Biochemist: The target is the bacterial ribonuclease VapC: MSWLLDTCILSELARSQPNPHVLGWISGLPNEALFVSVLTLGEIRKEVEKLSQGTRKERLRLWLEHDLVHWFEGRILPVDQGVANQWGELLAMLGRTVPAIDSLLAATALHHGLQLVTRDEKDFAFPGLVVFNPWSFS

The starting nanobody, numbered sequentially along its chain, is: EVQLVESGGGLVQPGGSLTLSCAASGFLVLFASMAWYRQAPGKKRELVAGIYGEDETDYMDSVKGRFTISRDNAKNSVYLQMNSLRAEDTAVYYCAAALVWEDDTIYWGQGTLVTVSS

Modelled complex:
């Protein structure tokens, strides 16, 4: 069983005193079961660039560029032709306007047969998508 | 809660070696910048070595080539290998953490004493 992590998981783990259910869940998993989207890297880069120059910005930048990419080497999923095709099929099936990033994450999970891990279950009510919320896990 | 527990300090002769360990709990070291500081009597606490990513380390000039900081994500631990120890390395050594998505708050351990003496 393999998992596509939303940005909220990574931000939670990087806080002081992360939610114990989230921490416990991820600590019990092999690294090989965990995936992220290139879109998640972009979201984190945005947070880096929003920070003023200083040690906090440099700390987050170094973590993104050296720890996160090394941790997920081989498991950072691109928005390639396969994901784009899945995305188009999903959008046509929905028949309504949805946030682009959320639907691309859903398409990534669907294309690769992954479960999406997020706190925001209601934002990911897409056909065929399996969503897991470790904040609710006990 | 964030906790850092240092170990491995002790008495050692000049030229000797010690390995300091820092066991972290309440957070994952992968999600923090980790560092070793030291404080000799009557002096300010000073940065000895920092690790900010797999290959991103920094050292104070006087320890370069002698000390090596490393991280073991599976054991949630950080280490300081100290070689070619000198009398001036005598200090209490502290493990420190700064979480990558938090403010500049630094979490400290209780310290472990290193004494370098003939």
């Amino acid at each position: 069983m393999s998992w596509l992590l939303d940005t909220c998981i990574l931000s939670e783990l990087a806080r002081s005193q992360p939610n114990p259910h989230v921490l416990g869940w991820i600590s019990g998993l092999p690294n090989e079961a965990l995936f992220v989207s290139v879109l998640t890297l972009g979201e984190i880069r945005k947070e880096v660039e929003k920070l003023s120059q200083g040690t906090r910005k440099e700390r987050l930048r170094l973590w993104l560029e050296h720890d996160l990419v090394h941790w997920f080497e081989g498991r950072i999923l691109p928005v390639d032709q396969g994901v784009a095709n899945q995305w188009g099929e999903l959008l046509a099936m929905l028949g309504r306007t949805v946030p682009a990033i959320d639907s691309l994450l859903a398409a990534t999970a669907l294309h690769h047969g992954l479960q999406l891990v997020t706190r925001d279950e209601k934002d990911f009510a897409f056909p065929g998508l399996v969503v897991f919320n470790p904040w609710s896990f006990s | 809660e964030v906790q850092l527990v240092e170990s491995g300090g002790g008495l050692v002769q000049p030229g000797g070696s010690l390995t300091l360990s820092c066991a972290a709990s309440g957070f994952l070291v992968l999600f923090a910048s980790m560092a070793w500081y030291r404080q000799a009597p009557g002096k300010k606490r000073e940065l000895v070595a920092g690790i900010y990513g797999e290959d991103e380390t920094d050292y104070m000039d006087s320890v370069k080539g002698r000390f090596t900081i490393s991280r073991d994500n599976a054991k949630n631990s950080v280490y300081l290998q100290m070689n070619s120890l000198r009398a001036e390395d005598t200090a209490v050594y502290y493990c420190a953490a700064a979480l990558v998505w938090e403010d500049d708050t630094i979490y400290w351990g209780q310290g472990t004493l290193v004494t370098v003496s003939s």

Structural biologist: Every structure and every effect on binding described here comes from computation, not experiment.

Biochemist: What does S33E do in the nanobody's CDR1?

Structural biologist: S33 rests against target R59. With glutamate there, predicted binding is about the same, so the starting design remains the incumbent. E33 forms a salt bridge with that arginine, but binder A98 loses its contact with it, and such rearrangements may offset the new charge pair.

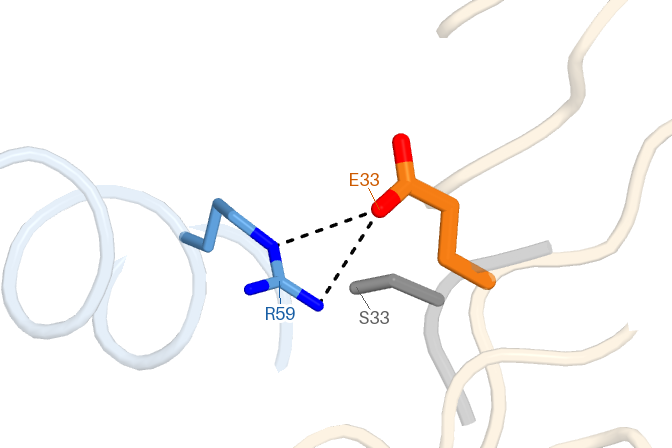
S33E beside target R59, with the old side chain gray, the new one orange and the target blue. Dashes in these pictures mark polar contacts in a single prediction; the description keeps to bonds found in a majority of the models.

Biochemist: And L99W, in CDR3?

Structural biologist: L99 lies against target R15 and S16, and its backbone hydrogen-bonds to target R59. Tryptophan brings a large predicted loss. It reaches target A14 as well, but the bond to R59 disappears, along with neighboring contacts to that arginine. The bulky ring probably shifts the loop.

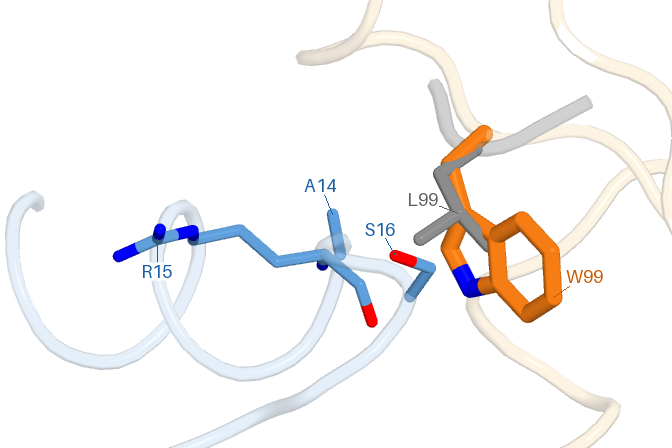
L99W with target A14, R15 and S16.

Biochemist: What about A98K with D104N, in the same loop?

Structural biologist: A98 touches target R59, while D104 forms a salt bridge with it and hydrogen-bonds to target T55 and R56. The mutant is a poorer predicted binder. Neither new residue holds a steady contact. Adding positive charge and removing negative charge near two arginines is plausibly unfavorable, though the mutations' effects can't be separated.

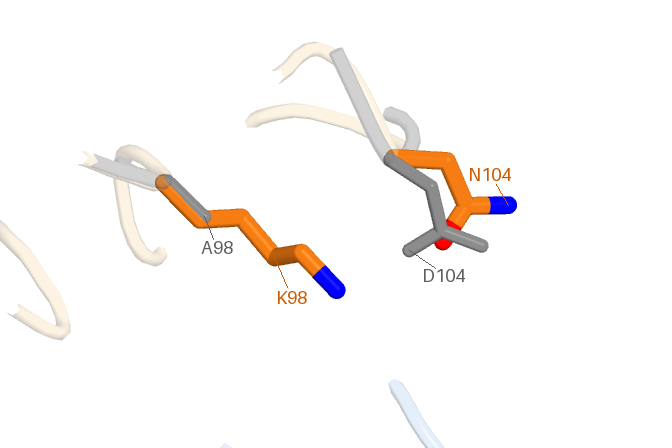
A98K and D104N, with the old binder laid onto the new pose and no target residue near enough to draw.

Biochemist: How does E56L fare in CDR2?

Structural biologist: E56 sits against L62 and H66 on a target helix. By the model, the mutant is far more likely to bind, and it becomes the incumbent. Leucine touches the same pair, and a nonpolar side chain probably suits target L62 better than a carboxylate does. Nearby, binder E54 and D55 gain hydrogen bonds to target H66 and H70, respectively.

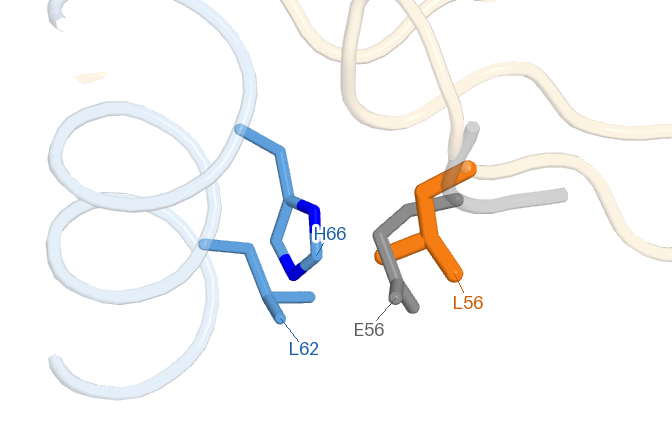
E56L with target L62 and H66.

Biochemist: And D55V, next door?

Structural biologist: D55 hydrogen-bonds to target H66 and H70. Valine is predicted to destabilize the complex greatly. It finds no steady partner, and its side chain cannot replace the bonds to the histidines, which likely matter in this arrangement of CDR2.

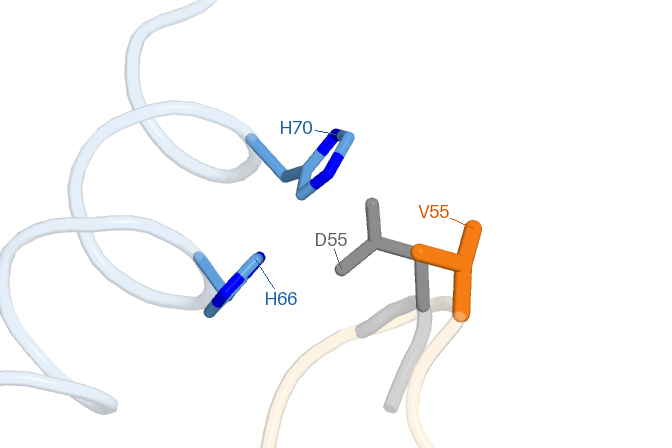
D55V with target H66 and H70.

Biochemist: Suppose S33E comes with G53S and L56D.

Structural biologist: On the target, S33 touches R59, G53 grazes H66 and D67, and L56 covers L62 and H66. The predicted loss is large. E33 makes its salt bridge and S53 stays at the margin, while D56 loses the leucine's contacts. That fits a nonpolar preference at 56, without isolating it.

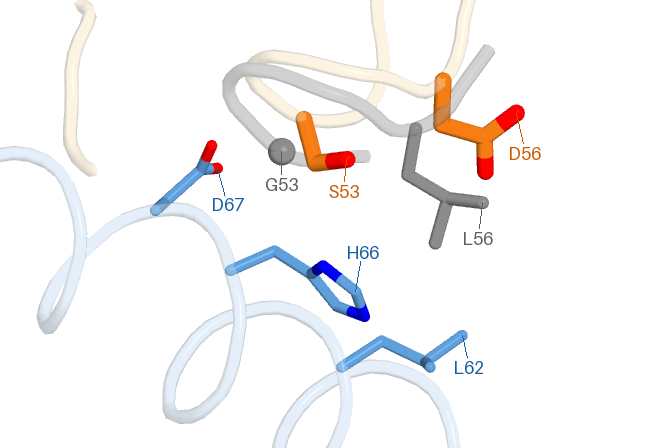
L56D and G53S with target L62, H66 and D67.

Biochemist: What happens with F31L, L56V and V100W, one in each CDR?

Structural biologist: F31 nestles among target L10, L13, A14, W63 and W71. L56 meets target L62 and H66, and V100 meets target L60 and W63. This is a far poorer predicted binder. The model cannot place it reliably, so its contacts are unknown. Shrinking two nonpolar side chains while enlarging another may spoil the fit.

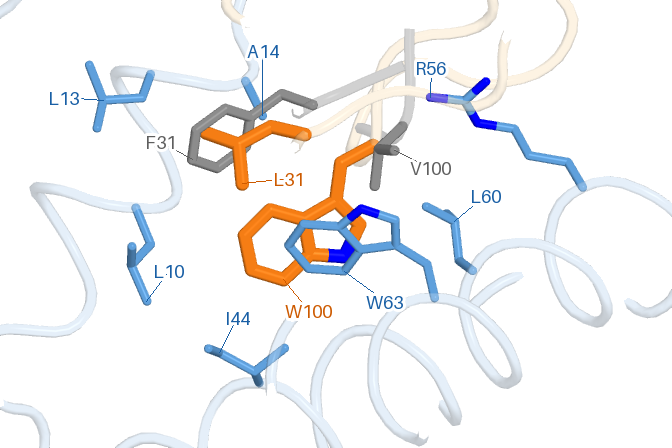
V100W and F31L amid target residues including L13, L60 and W63.

Biochemist: And G26S in CDR1, with W101M and E102W in CDR3?

Structural biologist: G26 shares a backbone hydrogen bond with target Q17. W101 lies against target S11, A14, I44 and L60, and E102 hydrogen-bonds to target S16, R56 and R59. The mutant is much less likely to bind, by the model. No trustworthy arrangement emerges here either, so contacts can't tell us which mutation is responsible.

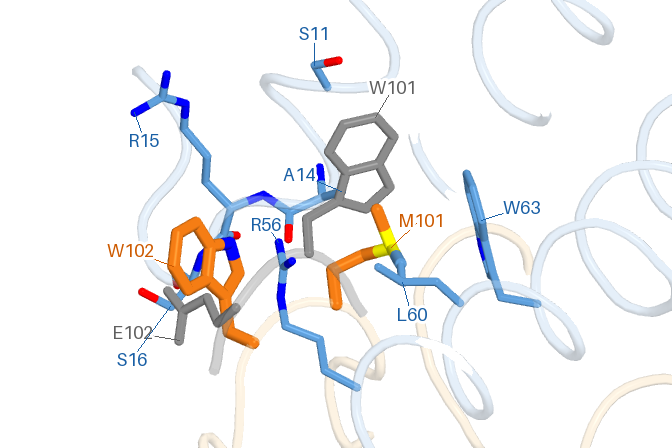
W101M and E102W amid target residues including A14, S16, R56 and L60.

Biochemist: What does L99G do alone?

Structural biologist: In the incumbent, L99 touches target S16 and bonds through its backbone to target R59. Removing the side chain gives a large predicted loss. Glycine only skims target A14, R15 and S16, and the R59 bond goes. A more flexible CDR3 may be part of the cost.

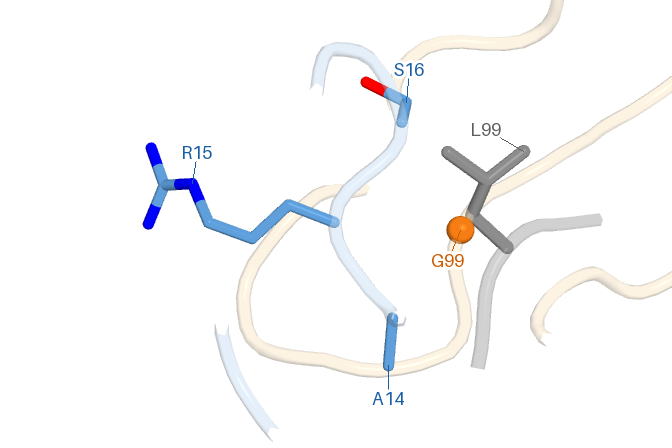
L99G with target A14, R15 and S16.

Biochemist: How about L99F, D103E and D104I?

Structural biologist: All three old residues engage target R59, L99 and D103 through their backbones and D104 through a salt bridge. The combination is predicted to destabilize the complex severely. F99 lies along target A14 to S16, but E103 and I104 merely brush target R56 and R59, respectively. Losing the hold on R59 is a likely cause.

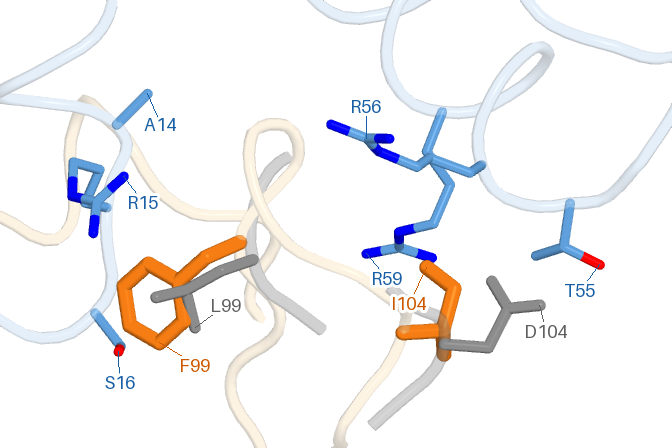
L99F and D104I with target residues including R15, S16, R56 and R59.

Biochemist: What of G53V, L56D and E102T?

Structural biologist: G53 hardly reaches the target, L56 contacts target L62 and H66, and E102 bonds to target S16, R56 and R59. The result is a predicted loss. V53 picks up target L62 and W63, but D56 again has no stable partner, and T102 touches target S16 without the hydrogen bonds. The added packing apparently doesn't compensate.

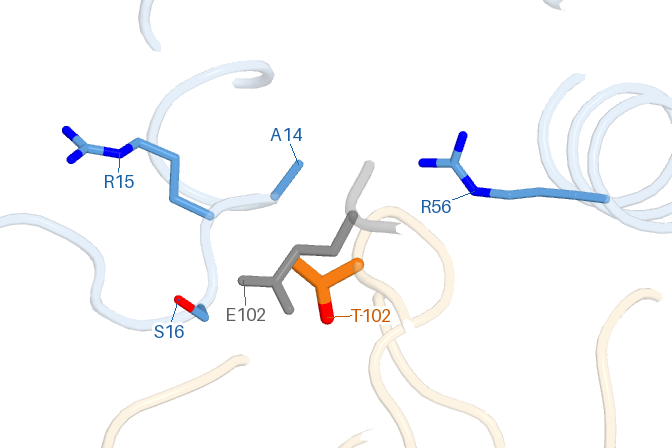
E102T with target A14, R15, S16 and R56.

Biochemist: And G53S, D55V and L99G together?

Structural biologist: G53 grazes target H66 and D67, D55 bonds to target H66 and H70, and L99 contacts target S16 and R59. This mutant is a better predicted binder and becomes the incumbent. S53 now hydrogen-bonds to target D67 and touches L62, while V55 settles against target L62 and H66. G99 still makes little contact.

Both D55V and L99G are large predicted losses alone, so the effects don't simply add. CDR2 seems to repack against the helix, giving valine a surface it otherwise lacks, but no single mutation can take the credit, and the contacts don't explain why glycine is now tolerated.

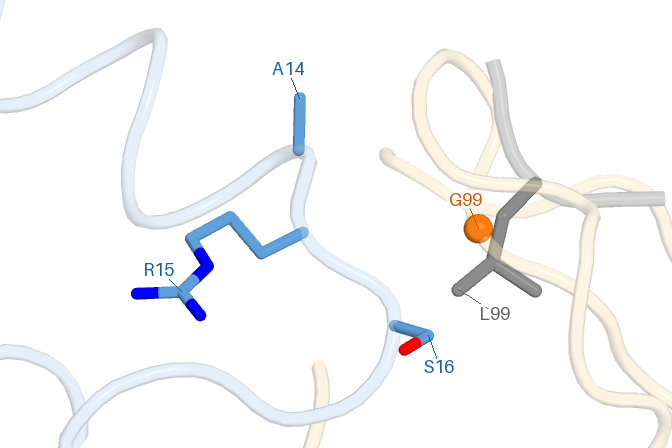
L99G in the triple mutant, with target A14, R15 and S16.

Biochemist: What does F31N do in CDR1?

Structural biologist: F31 now contacts target L10, L13, A14, W63, L68 and W71. With asparagine, the nanobody is less likely to bind, by the model. N31 keeps target L13, A14 and W63, even hydrogen-bonding to the last, but loses the others. A small polar amide probably fills this hydrophobic pocket less well than a ring.

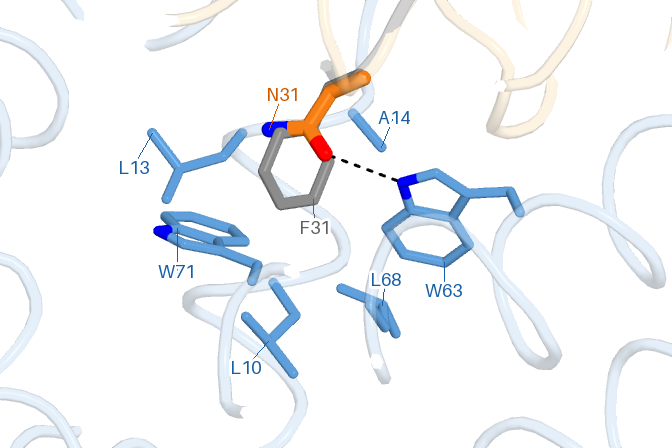
F31N with target L10, L13, A14, W63, L68 and W71.

Biochemist: How do L30I, D58E and E102D fare, across the three CDRs?

Structural biologist: L30 touches target D67 and W71 and bonds through its backbone to W63. Binder D58 has no steady contact, and E102 pairs with target R15 and bonds to S16. Predicted binding is essentially unchanged, and the incumbent stays. I30 keeps the same contacts, E58 gains a salt bridge to target R59, and D102 loses the one to target R15. Those changes may cancel.

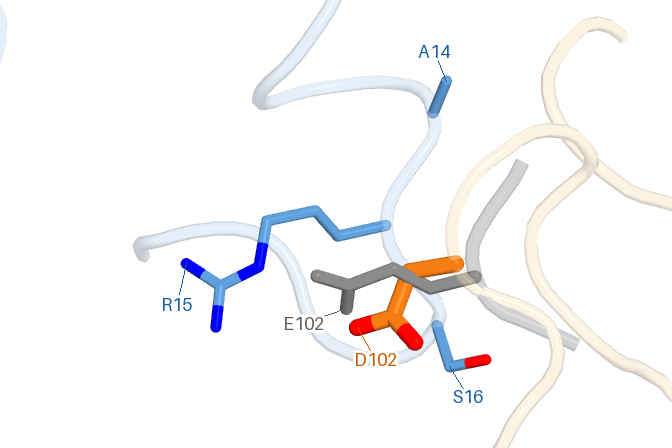
E102D with target A14, R15 and S16.

Biochemist: What about S33E with D103P?

Structural biologist: S33 has no steady partner in this incumbent, and D103, in CDR3, forms a salt bridge with target R56. The pair is predicted to stabilize the complex, and both mutations are carried forward. E33 bridges to target R59, P103 rests against target R56, and binder G99 and V100 gain backbone bonds to target S16 and A14, respectively. Proline may steady the loop. S33E alone is neutral in the starting design, but the surroundings differ here, so either mutation could contribute.

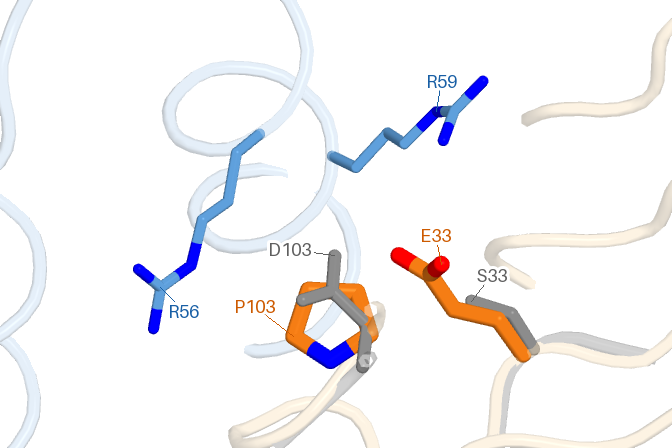
D103P and S33E with target R56 and R59.

Biochemist: And W101L, in CDR3?

Structural biologist: W101 contacts target S11, A14, E47, V48 and L60. The mutant is about as likely to bind, by the model, so tryptophan stays. Leucine gives up target E47 and V48 but keeps the rest, including backbone bonds to target A14 and R56. The ring's extra reach seems dispensable.

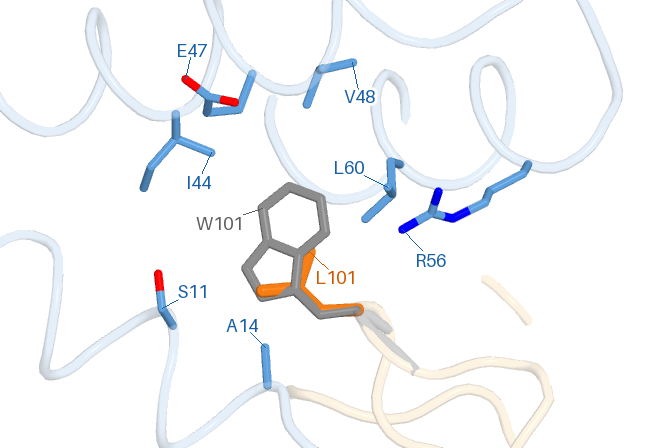
W101L with target residues including S11, A14, E47, V48 and L60.

Biochemist: What does V55A do in CDR2?

Structural biologist: V55 leans on target L62 and H66. There is no clear predicted gain or loss, and valine is retained. Alanine keeps only the histidine contact, perhaps at little cost because binder S53 and L56 also cover target L62.

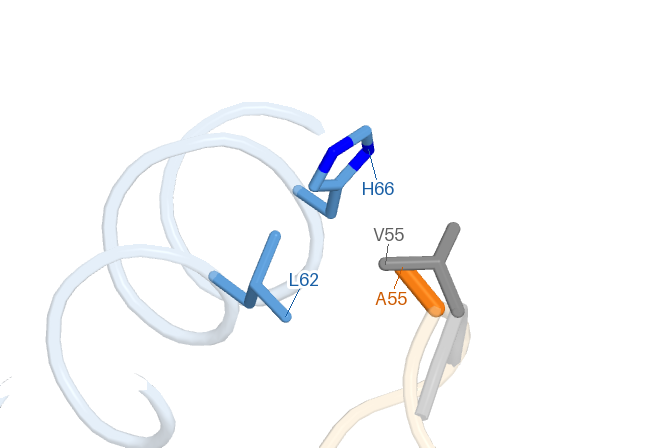
V55A with target L62 and H66.

Biochemist: And F27I in CDR1, with G99Y and E102W?

Structural biologist: All three face one target loop: F27 touches its P18, the G99 backbone bonds to its S16, and E102 pairs with its R15 and bonds to S16. The mutant is a poorer predicted binder. Y99 spreads along that loop and W102 touches R15, but their hydrogen bonds and salt bridge are gone, and I27 only grazes target L23. Bulk seems a poor substitute for those polar links, though the mutations aren't separated.

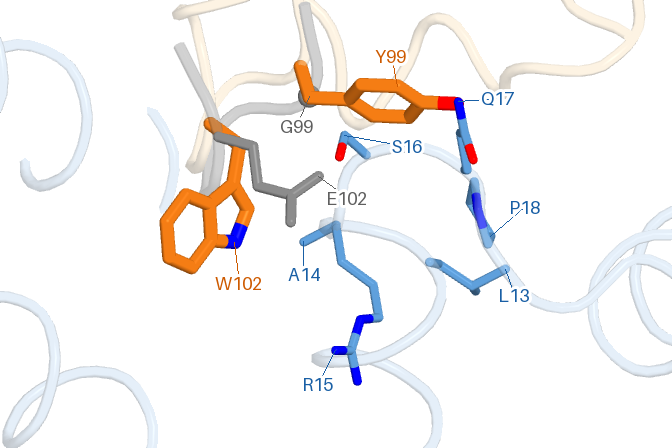
G99Y and E102W with target residues L13 through P18.

Biochemist: Which design ranks best overall?

Structural biologist: The one carrying S33E, G53S, D55V, E56L, L99G and D103P. It is a far better predicted binder than the start, with a confidently modelled interface, and its sequence is: EVQLVESGGGLVQPGGSLTLSCAASGFLVLFAEMAWYRQAPGKKRELVAGIYSEVLTDYMDSVKGRFTISRDNAKNSVYLQMNSLRAEDTAVYYCAAAGVWEPDTIYWGQGTLVTVSS

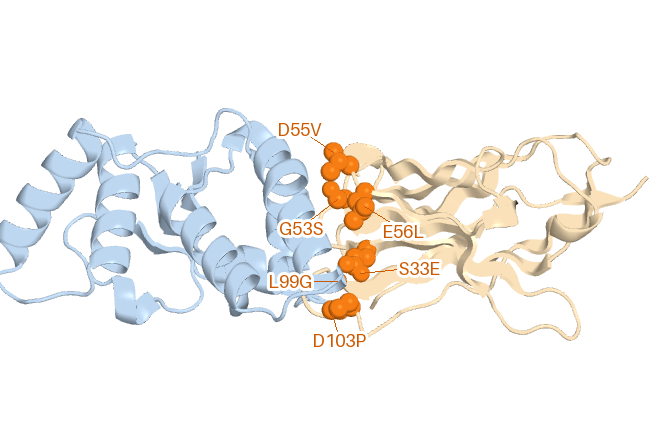
The whole final complex, with the target pale blue, the binder pale orange and side chains that differ from the start as orange spheres.

Biochemist: So what does this target want from a binder?

Structural biologist: The predictions favor a nonpolar core against the target's helices. Binder F31 fills the pocket around target W63 and W71, with V100 and W101 nearby against target A14 and L60; leucine serves about as well at 101. In CDR2, leucine at 56, against target L62, gives the clearest single predicted gain. Serine at 53 bonds to target D67, and valine or alanine suits 55 in designs that also carry S53 and G99.

Around that core, the favored design pairs charges: binder E33 with target R59, binder E102 with target R15, and framework R71 with target D67. Its CDR3, with glycine at 99 and proline at 103, makes backbone hydrogen bonds to target A14 and S16.

The predictions argue against a small polar residue at 31, an acid at 56 and aromatic bulk at 99 or 102, though some of that evidence comes only from combined mutations. They also warn against making D55V or L99G in isolation, since each is favored only in combination.